# Side-chain substitutions in a nanobody against a HicB antitoxin

The target was a type II toxin-antitoxin system HicB family antitoxin from Pantoea.

Target sequence, possibly a single domain: MLYYGVVEIDHDKTASGYFPGITGCIFAGNDMREALQDAESALNAHFELMAEKGLSIPEANDIPDIDSGDYGESGLKVVMICVDIDITKYLGKSERINITMPHLLIEKIDRAVGQDSRYTSRSHFIAEAARKELSHR

Starting nanobody, numbered sequentially along the chain: QVQLQESGGGLVQAGGSLRLSCAASAASSSLAIMGWYRQAPGKERAAAAAATRRGLSDAADSVKGRFTISRDNAKNTVYLQMNSLKPEDTAVYYCAAARAGSSGYGYWGQGTQVTVSS

Modelled complex:
Amino acid sequence: MLYYGVVEIDHDKTASGYFPGITGCIFAGNDMREALQDAESALNAHFELMAEKGLSIPEANDIPDIDSGDYGESGLKVVMICVDIDITKYLGKSERINITMPHLLIEKIDRAVGQDSRYTSRSHFIAEAARKELSHR
Amino acid sequence: QVQLQESGGGLVQAGGSLRLSCAASAASSSLAIMGWYRQAPGKERAAAAAATRRGLSDAADSVKGRFTISRDNAKNTVYLQMNSLKPEDTAVYYCAAARAGSSGYGYWGQGTQVTVSS
């Protein structure tokens, strides 16, 4: 499935981006190449959370209107990107599971959820940590 | 290391307007994206709006056309103009920021309560 993103490139080459219509899905990099790598990871993480909540995955977002508004006038480079994501793995249903954890670890997770934009719930934090650990295999 | 301070919450009648402000302790050039999240009673925290440091902005479908996000980079401040408020907009509103080069919102404010009476 193809999704459109918008990337703003600063004078120092720092790249920052988001996906219009997928509010809250953001990505970044120290340059455009790093940001493009982060864009795919960010979109997969966002869709995994949506699937966990039982929400439908968007089939497509709107093509960004980057020719309107003020964001191109300050010498800021604005680039549209397209990311191809395999959404078939997100079409399954979430399952409720019960786990036990040390109390101090639960407190640290809850604090991190309150202080880190990548996480919206305890369950989301744990699922992301498991995904990262599995990616090392 | 980045502090976010929200202000402007309160009680407002349905159909009314409110403007939230969030001042950041770091320069706006280092904060690639700033946004507003909200958490209604009994609900999970959800994105309401986001803006890049150069003014590209987006809003969630539930508030699109009613809420407008803007950034004042000279003051390191993000605003949320909330118009045509509904009782469903009652929530704690959190300011959030992502540093340039970060893949997520690493910094959050303490939240400000918005209550919309019918």
């Amino acid at each position: 499935m193809l999704y459109y993103g918008v990337v703003e490139i600063d004078h120092d080459k720092t790249a920052s981006g988001y996906f219009p219509g997928i509010t809250g899905c953001i990505f970044a990099g120290n340059d455009m190449r790093e940001a493009l790598q982060d864009a795919e990871s960010a979109l997969n993480a966002h869709f995994e959370l949506m699937a966990e909540k039982g929400l439908s995955i968007p089939e497509a977002n709107d093509i960004p209107d980057i020719d309107s508004g003020d964001y191109g006038e300050s010498g800021l480079k604005v680039v549209m990107i397209c990311v191809d994501i395999d959404i078939t793995k997100y079409l399954g249903k979430s399952e409720r599971i019960n786990i036990t954890m040390p109390h101090l670890l639960i407190e640290k997770i809850d604090r991190a959820v309150g202080q880190d934009s990548r996480y919206t719930s305890r369950s989301h934090f744990i699922a992301e940590a498991a995904r990262k650990e599995l990616s090392h295999r | 290391q980045v502090q976010l301070q929200e202000s402007g919450g309160g009680l407002v009648q349905a159909g009314g307007s409110l403007r939230l402000s969030c001042a950041a302790s770091a320069a706006s050039s280092s904060l690639a994206i700033m946004g507003w999240y909200r958490q209604a009673p009994g609900k999970e925290r959800a994105a309401a709006a986001a803006a890049t440091r150069r003014g590209l902005s987006d809003a969630a479908d539930s508030v699109k056309g009613r809420f407008t996000i803007s950034r004042d980079n000279a003051k390191n401040t993000v605003y949320l103009q909330m118009n045509s408020l509904k009782p469903e907009d009652t929530a704690v509103y959190y300011c959030a920021a992502a540093r340039a080069g970060s893949s997520g919102y690493g910094y959050w404010g303490q939240g400000t309560q918005v209550t919309v009476s019918s």

All structures and binding effects described here came from computation, not experiment.

## 1. L56K

Replacing the nanobody's Leu56, in CDR2, with lysine was predicted to be strongly deleterious. The leucine had only grazed target Val6, Glu8, Tyr18 and Tyr71, and the variant had no reliable pose. Such light contacts did not explain so large an effect. The starting design remained the incumbent, the best so far.

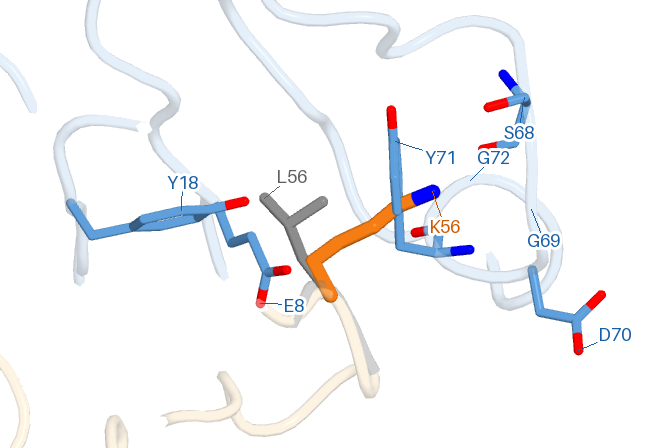
L56K overlaid on the earlier pose, with the old side chain gray, the new one orange and target residues, including Glu8, Tyr18 and Tyr71, blue. Here and below, any dashes link polar atoms that lie close in one sampled model; the text goes by what most predictions agree on, which may be fewer bonds.

## 2. Y105Q

With Y105Q in CDR3, the nanobody was less likely to bind, by the model. Tyr105 had rested against target Ile26, whereas the glutamine variant could not be placed with confidence. A polar amide probably covered that hydrophobic side chain less well than an aromatic ring.

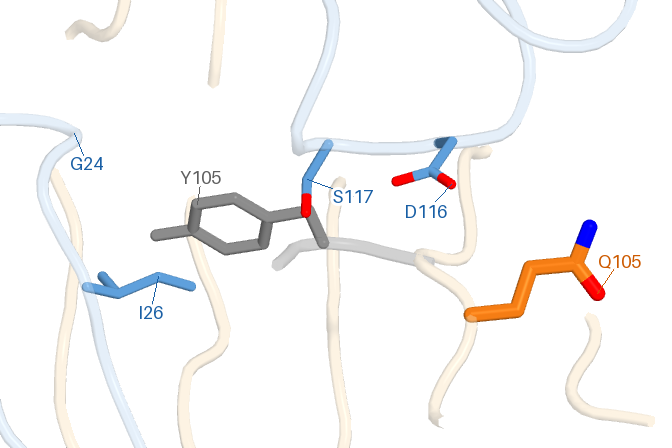
Y105Q overlaid on the earlier pose, near target Gly24 and Ile26.

## 3. G101A and Y107F

The CDR3 substitutions G101A and Y107F were together predicted to be deleterious. Gly101 had brushed target Thr14, Ala28 and Gly29, while Tyr107 had made no consistent contact. The variant's pose was uncertain, and the added methyl group could not be judged apart from the lost hydroxyl.

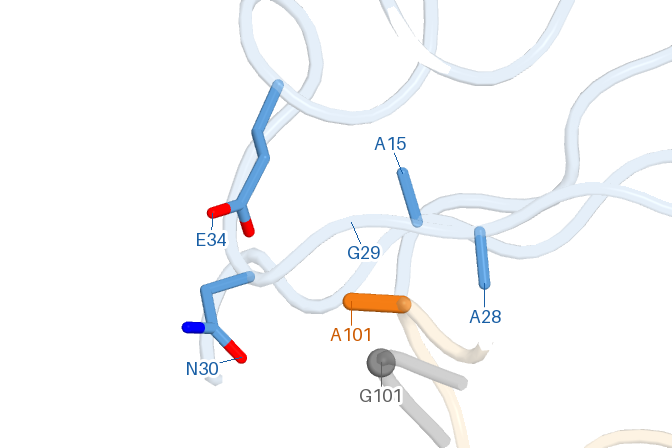
G101A overlaid on the earlier pose, near target Ala15, Ala28 and Gly29.

## 4. T52S

The model rated T52S, in CDR2, less likely to bind than the incumbent. Thr52 had hydrogen-bonded to target Glu8 and packed against both Glu8 and Tyr18. Serine retained a hydroxyl but gave no dependable pose, suggesting that threonine's methyl group supplied packing or oriented the hydrogen bond.

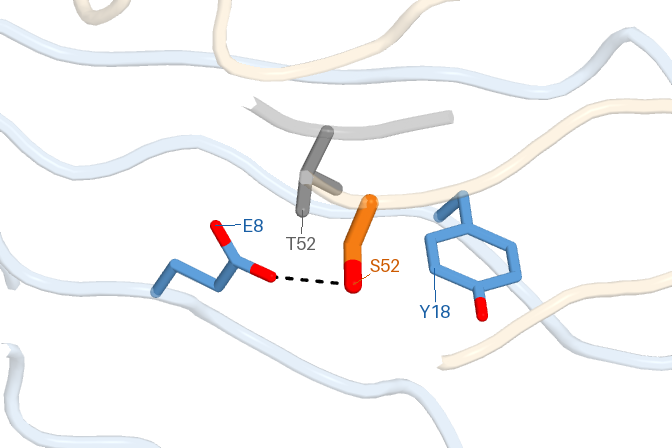
T52S beside target Glu8 and Tyr18.

## 5. R53M

R53M, also in CDR2, was predicted to be strongly deleterious. Arg53 had formed a salt bridge with target Asp10, which uncharged methionine could not reproduce, and no convincing complex emerged. Positive charge appeared to matter here, and the starting design stayed the incumbent.

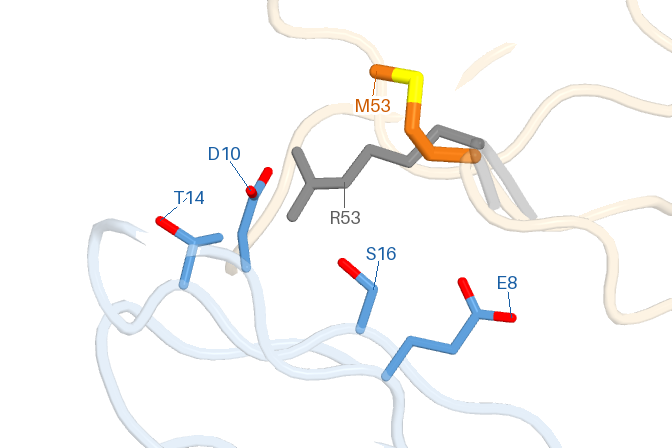
R53M overlaid on the earlier pose, near target Glu8 and Asp10.

## 6. A100K and S103R

Combining A100K and S103R in CDR3 made the nanobody far more likely to bind, by the model. Ala100 had only skimmed target Thr14, but Lys100 packed against target Asp10 and Thr14 and formed salt bridges with Asp10 and Asp12. Ser103 had lightly touched target Ile26 and Asp38, whereas Arg103 lay against Asp38 and formed a salt bridge with it.

In CDR2, Arg53 also gained backbone hydrogen bonds to target Glu8 and Glu73, plus a salt bridge with Glu73. Long, positive side chains apparently reached carboxylates that the short ones could not engage, although neither substitution was tested alone. This variant became the incumbent.

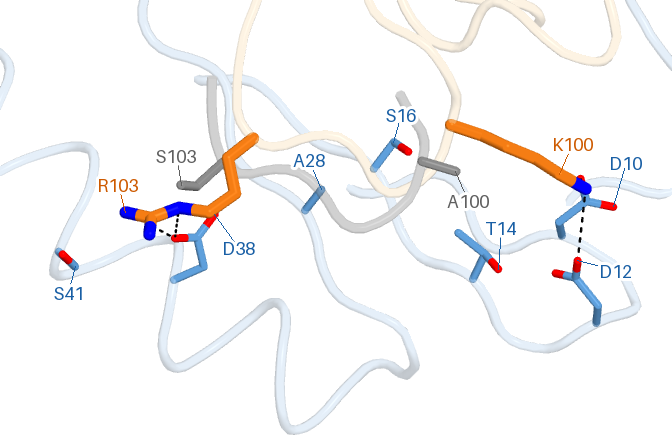
A100K and S103R among target Asp10, Asp12, Thr14 and Asp38.

## 7. T52R

On the new incumbent, T52R in CDR2 was predicted to be strongly deleterious. Threonine's hydrogen bond to target Glu8 and packing against Tyr18 gave way to an uncertain pose. Arginine complemented the glutamate in charge, but was probably too large for the site.

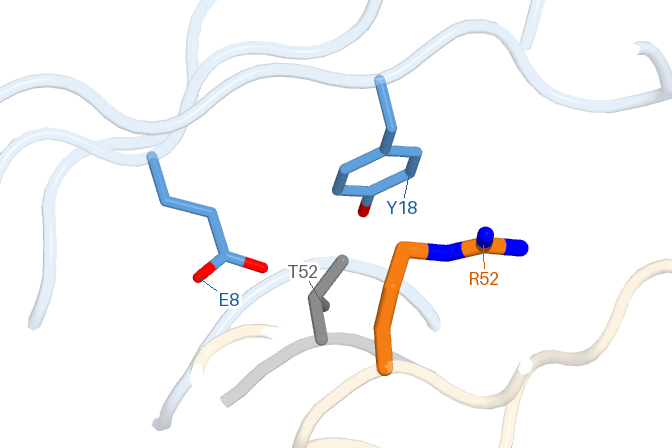
T52R beside target Glu8 and Tyr18.

## 8. I33R

The CDR1 variant I33R was much less likely to bind, by the model. Ile33 had made a hydrophobic contact with target Ile26, and the arginine variant could not be reliably positioned. Burying a charge against that nonpolar surface was a plausible cost.

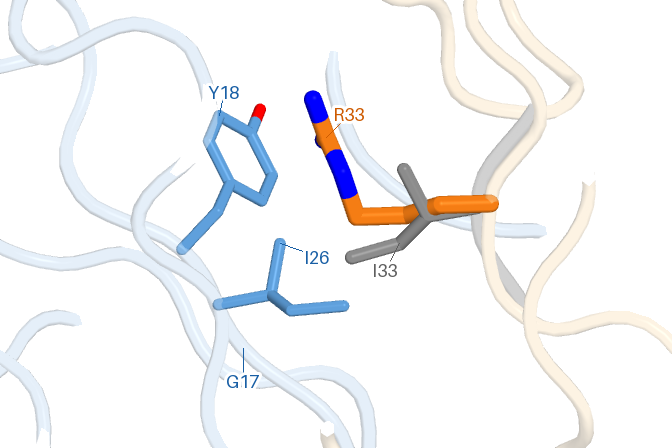
I33R near target Gly17, Tyr18 and Ile26.

## 9. D58F and R103D

Pairing D58F in CDR2 with R103D in CDR3 was predicted to be highly deleterious. Asp58 had packed against target Pro20 and hydrogen-bonded to Thr23 and the Gly21 backbone; Phe58 instead leaned on target Tyr18. Asp103 put a negative charge near target Asp38, where arginine had formed a salt bridge.

Binder Arg53, Arg54 and Lys100 lost contacts too. Both missing hydrogen bonds and charge repulsion could have contributed, in unknown proportions.

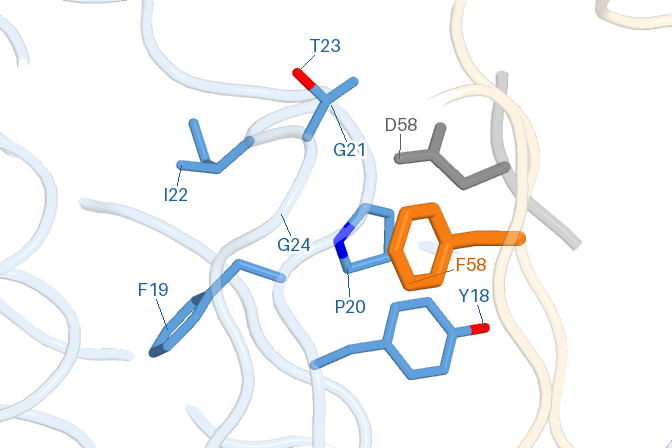
D58F near target Tyr18, Pro20, Gly21 and Thr23.

## 10. I33L and T52H

A variant carrying I33L in CDR1 and T52H in CDR2 was less likely to bind, by the model. Leu33 preserved the contact with target Ile26. His52 still met target Tyr18 but lacked threonine's packing and hydrogen bond with Glu8.

Nearby, binder Arg53 traded its salt bridge with target Glu73 for one with Glu8, and binder Arg54 lost contacts with target Glu8 and Gly72. This suggested a disturbed CDR2, without clearing the leucine of a role.

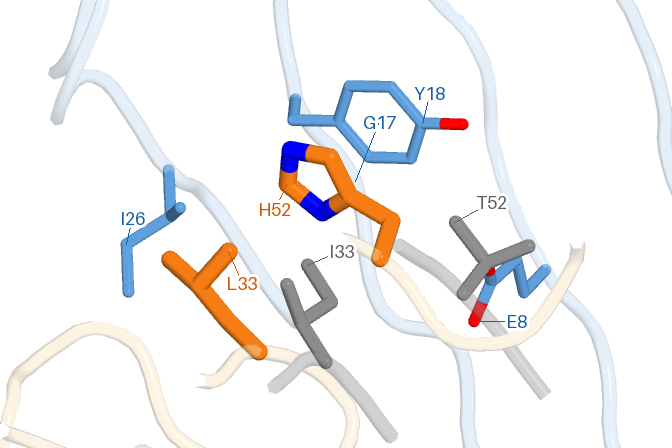
I33L and T52H with target Glu8, Tyr18 and Ile26.

## 11. G104K

G104K in CDR3 was predicted to be neutral. Like glycine, the lysine only grazed target Ile26, and it found no acidic partner. Binder Tyr105 gained packing against target Gly24, while binder Arg53 lost its backbone hydrogen bond with target Glu73 and binder Arg54 its packing against target Leu76. The substitution was not kept.

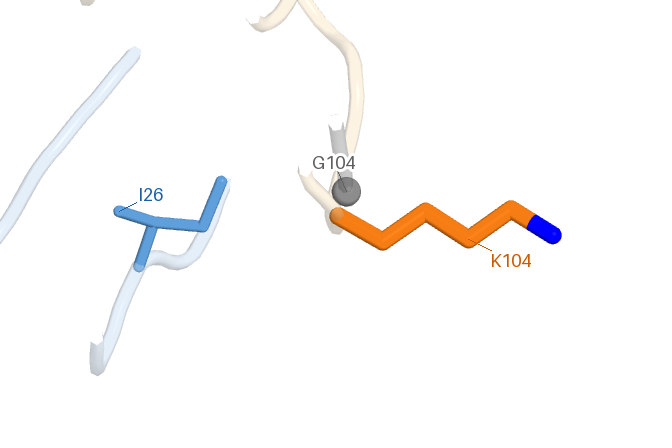
G104K beside target Ile26.

## 12. A32E and G101S

Together, A32E in CDR1 and G101S in CDR3 left the nanobody far less likely to bind, by the model. Ala32 had lightly touched target Ser16, to which the binder's Gly101 backbone had hydrogen-bonded. The variant had no trustworthy pose. Added negative charge near an acidic surface, or crowding of the loop, might have been responsible.

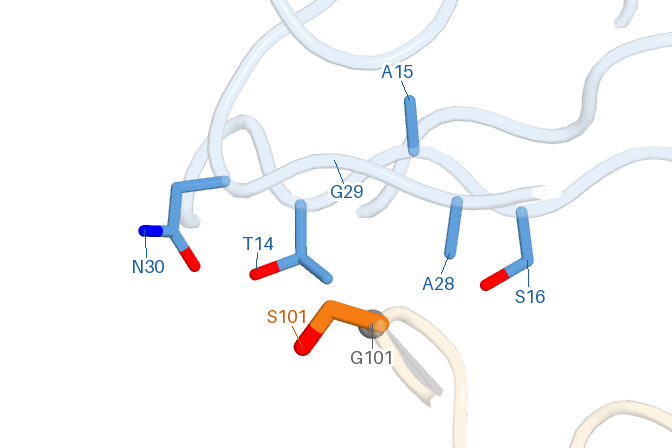
G101S overlaid on the earlier pose, near target Thr14, Ser16 and Ala28.

## 13. G101R

Made alone, G101R in CDR3 was predicted to be deleterious. Arg101 formed a salt bridge with target Asp12, packed against Thr14 and hydrogen-bonded to Asn30. However, glycine's backbone hydrogen bond to target Ser16 disappeared, as did that between binder Arg53 and target Glu73. The backbone fit that glycine allowed seemed worth more than the new side-chain contacts.

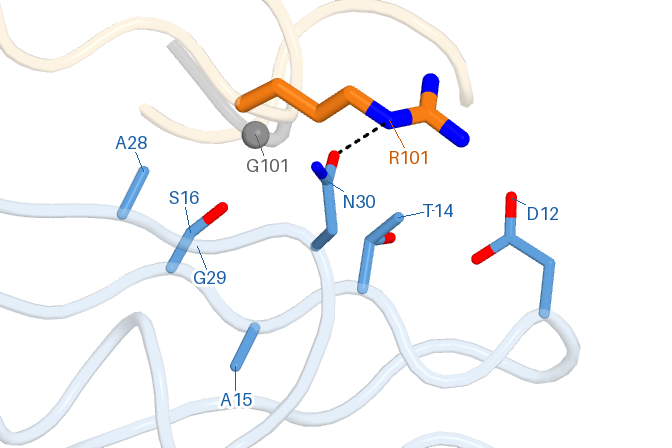
G101R among target Asp12, Thr14, Ser16 and Asn30.

## 14. L56R

L56R in CDR2 was predicted to be beneficial. In the incumbent, Leu56 had packed against target Ile66 and Gly69. Arg56 kept the Ile66 contact and added hydrogen bonds to the backbone of target Asp65 and Ile66, although binder Lys100 stopped packing against target Asp10.

Arginine's branched tip can donate hydrogen bonds to neighboring carbonyls, which may explain the gain. Lysine had fared badly here, so charge alone seemed insufficient, though it was tested before CDR3 changed. L56R joined A100K and S103R in the incumbent.

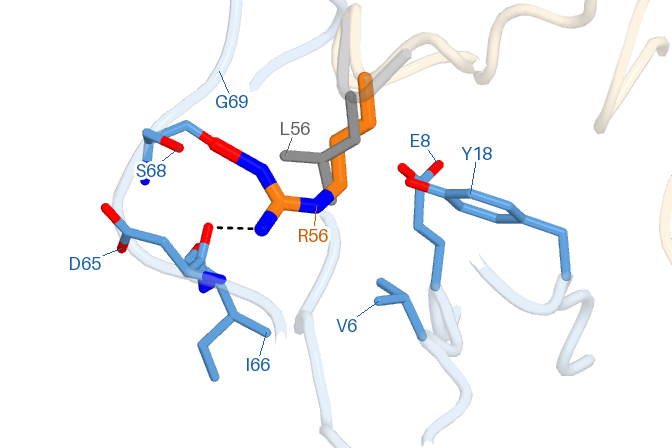
L56R near target Asp65, Ile66 and Gly69.

## 15. S57T and G101Y

By the model, S57T in CDR2 combined with G101Y in CDR3 made binding far less likely. Ser57 had brushed target Tyr18, while Thr57 made no lasting contact. Tyr101 packed against target Thr14 but lacked the backbone hydrogen bond to Ser16. This fitted a preference for glycine at 101, though the two effects were not separated.

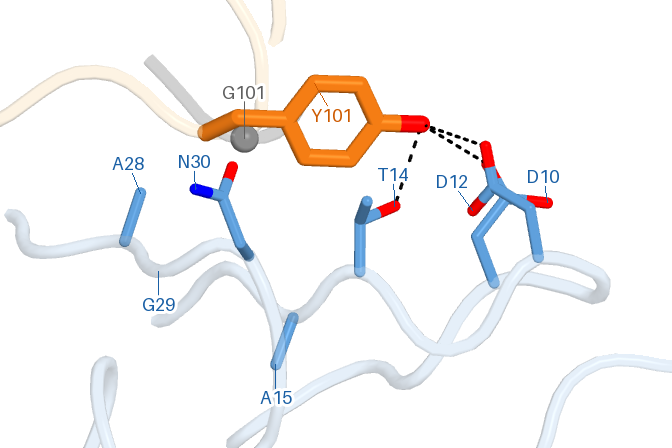
G101Y near target Asp12, Thr14 and Ala28.

## 16. R54W

Tryptophan in place of Arg54, in CDR2, was predicted to be deleterious. The arginine had packed against target Glu8, Leu76 and Val78, hydrogen-bonding to the Leu76 backbone and, through its own backbone, to Glu8. Trp54 hydrogen-bonded to target Glu8 and packed against Glu8, Tyr71 and Leu76, but lost the Val78 contact and the bond to Leu76.

Binder Arg53 also lost its backbone hydrogen bonds to target Glu8 and Glu73, suggesting that the bulky ring displaced its neighbor. The incumbent was retained.

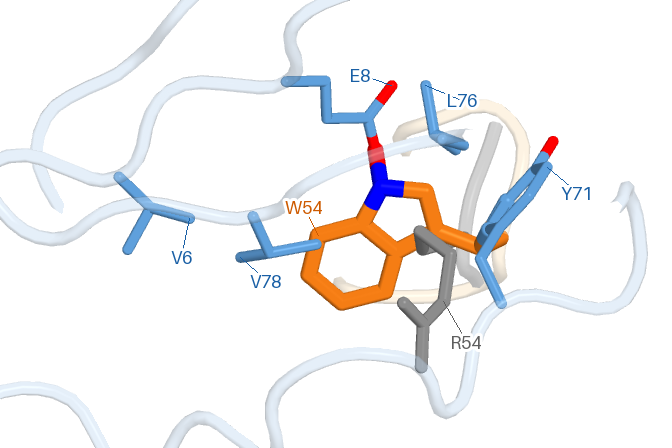
R54W with the earlier binder overlaid on the new pose, near target Glu8, Tyr71, Leu76 and Val78.

## The resulting design

The best design overall carried L56R, A100K and S103R. By the model, it was far more likely to bind than the starting nanobody, and its interface was predicted with moderate confidence.

Final sequence: QVQLQESGGGLVQAGGSLRLSCAASAASSSLAIMGWYRQAPGKERAAAAAATRRGRSDAADSVKGRFTISRDNAKNTVYLQMNSLKPEDTAVYYCAAARKGSRGYGYWGQGTQVTVSS

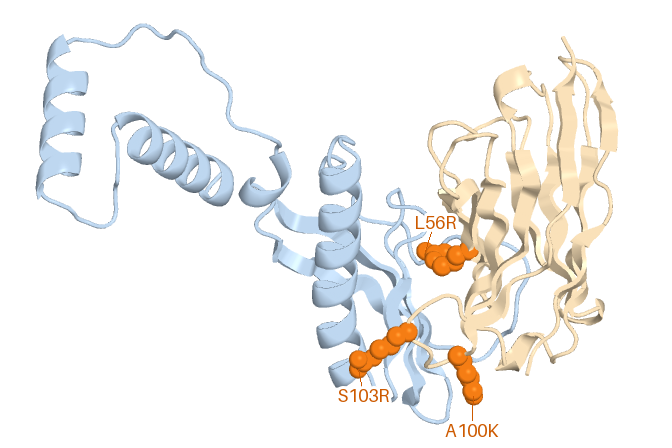
The whole final complex, with the target pale blue, the binder pale orange and the L56R, A100K and S103R side chains as orange spheres.

## What this target wants from a binder

The predictions favored long, positive side chains with specific partners: binder Arg53 with target Asp10 and Glu73, Lys100 with target Asp10 and Asp12, and Arg103 with target Asp38. They also favored arginine at binder positions 54 and 56, where it combined packing with hydrogen bonds to the target backbone.

Alongside these, the modelled interface used binder Ile33 and Tyr105 as hydrophobic cover for target Ile26, a compact Thr52 against target Glu8 and Tyr18, and Gly101 for a backbone bond to target Ser16. Binder Asp58, changed only in a pair, supplied hydrogen bonds to target Gly21 and Thr23. The framework contacts, from Glu44 to target Lys53 and from Ala47 and Ala60 to target Thr23, went untested.

The predictions argued against arginine at binder position 33, against replacing Thr52, Arg53, Arg54, Gly101 or Tyr105 with the residues tried and, less certainly, against acidic residues at 32 or 103. Positive charge was favored only where it reached a partner while preserving the surrounding backbone hydrogen bonds.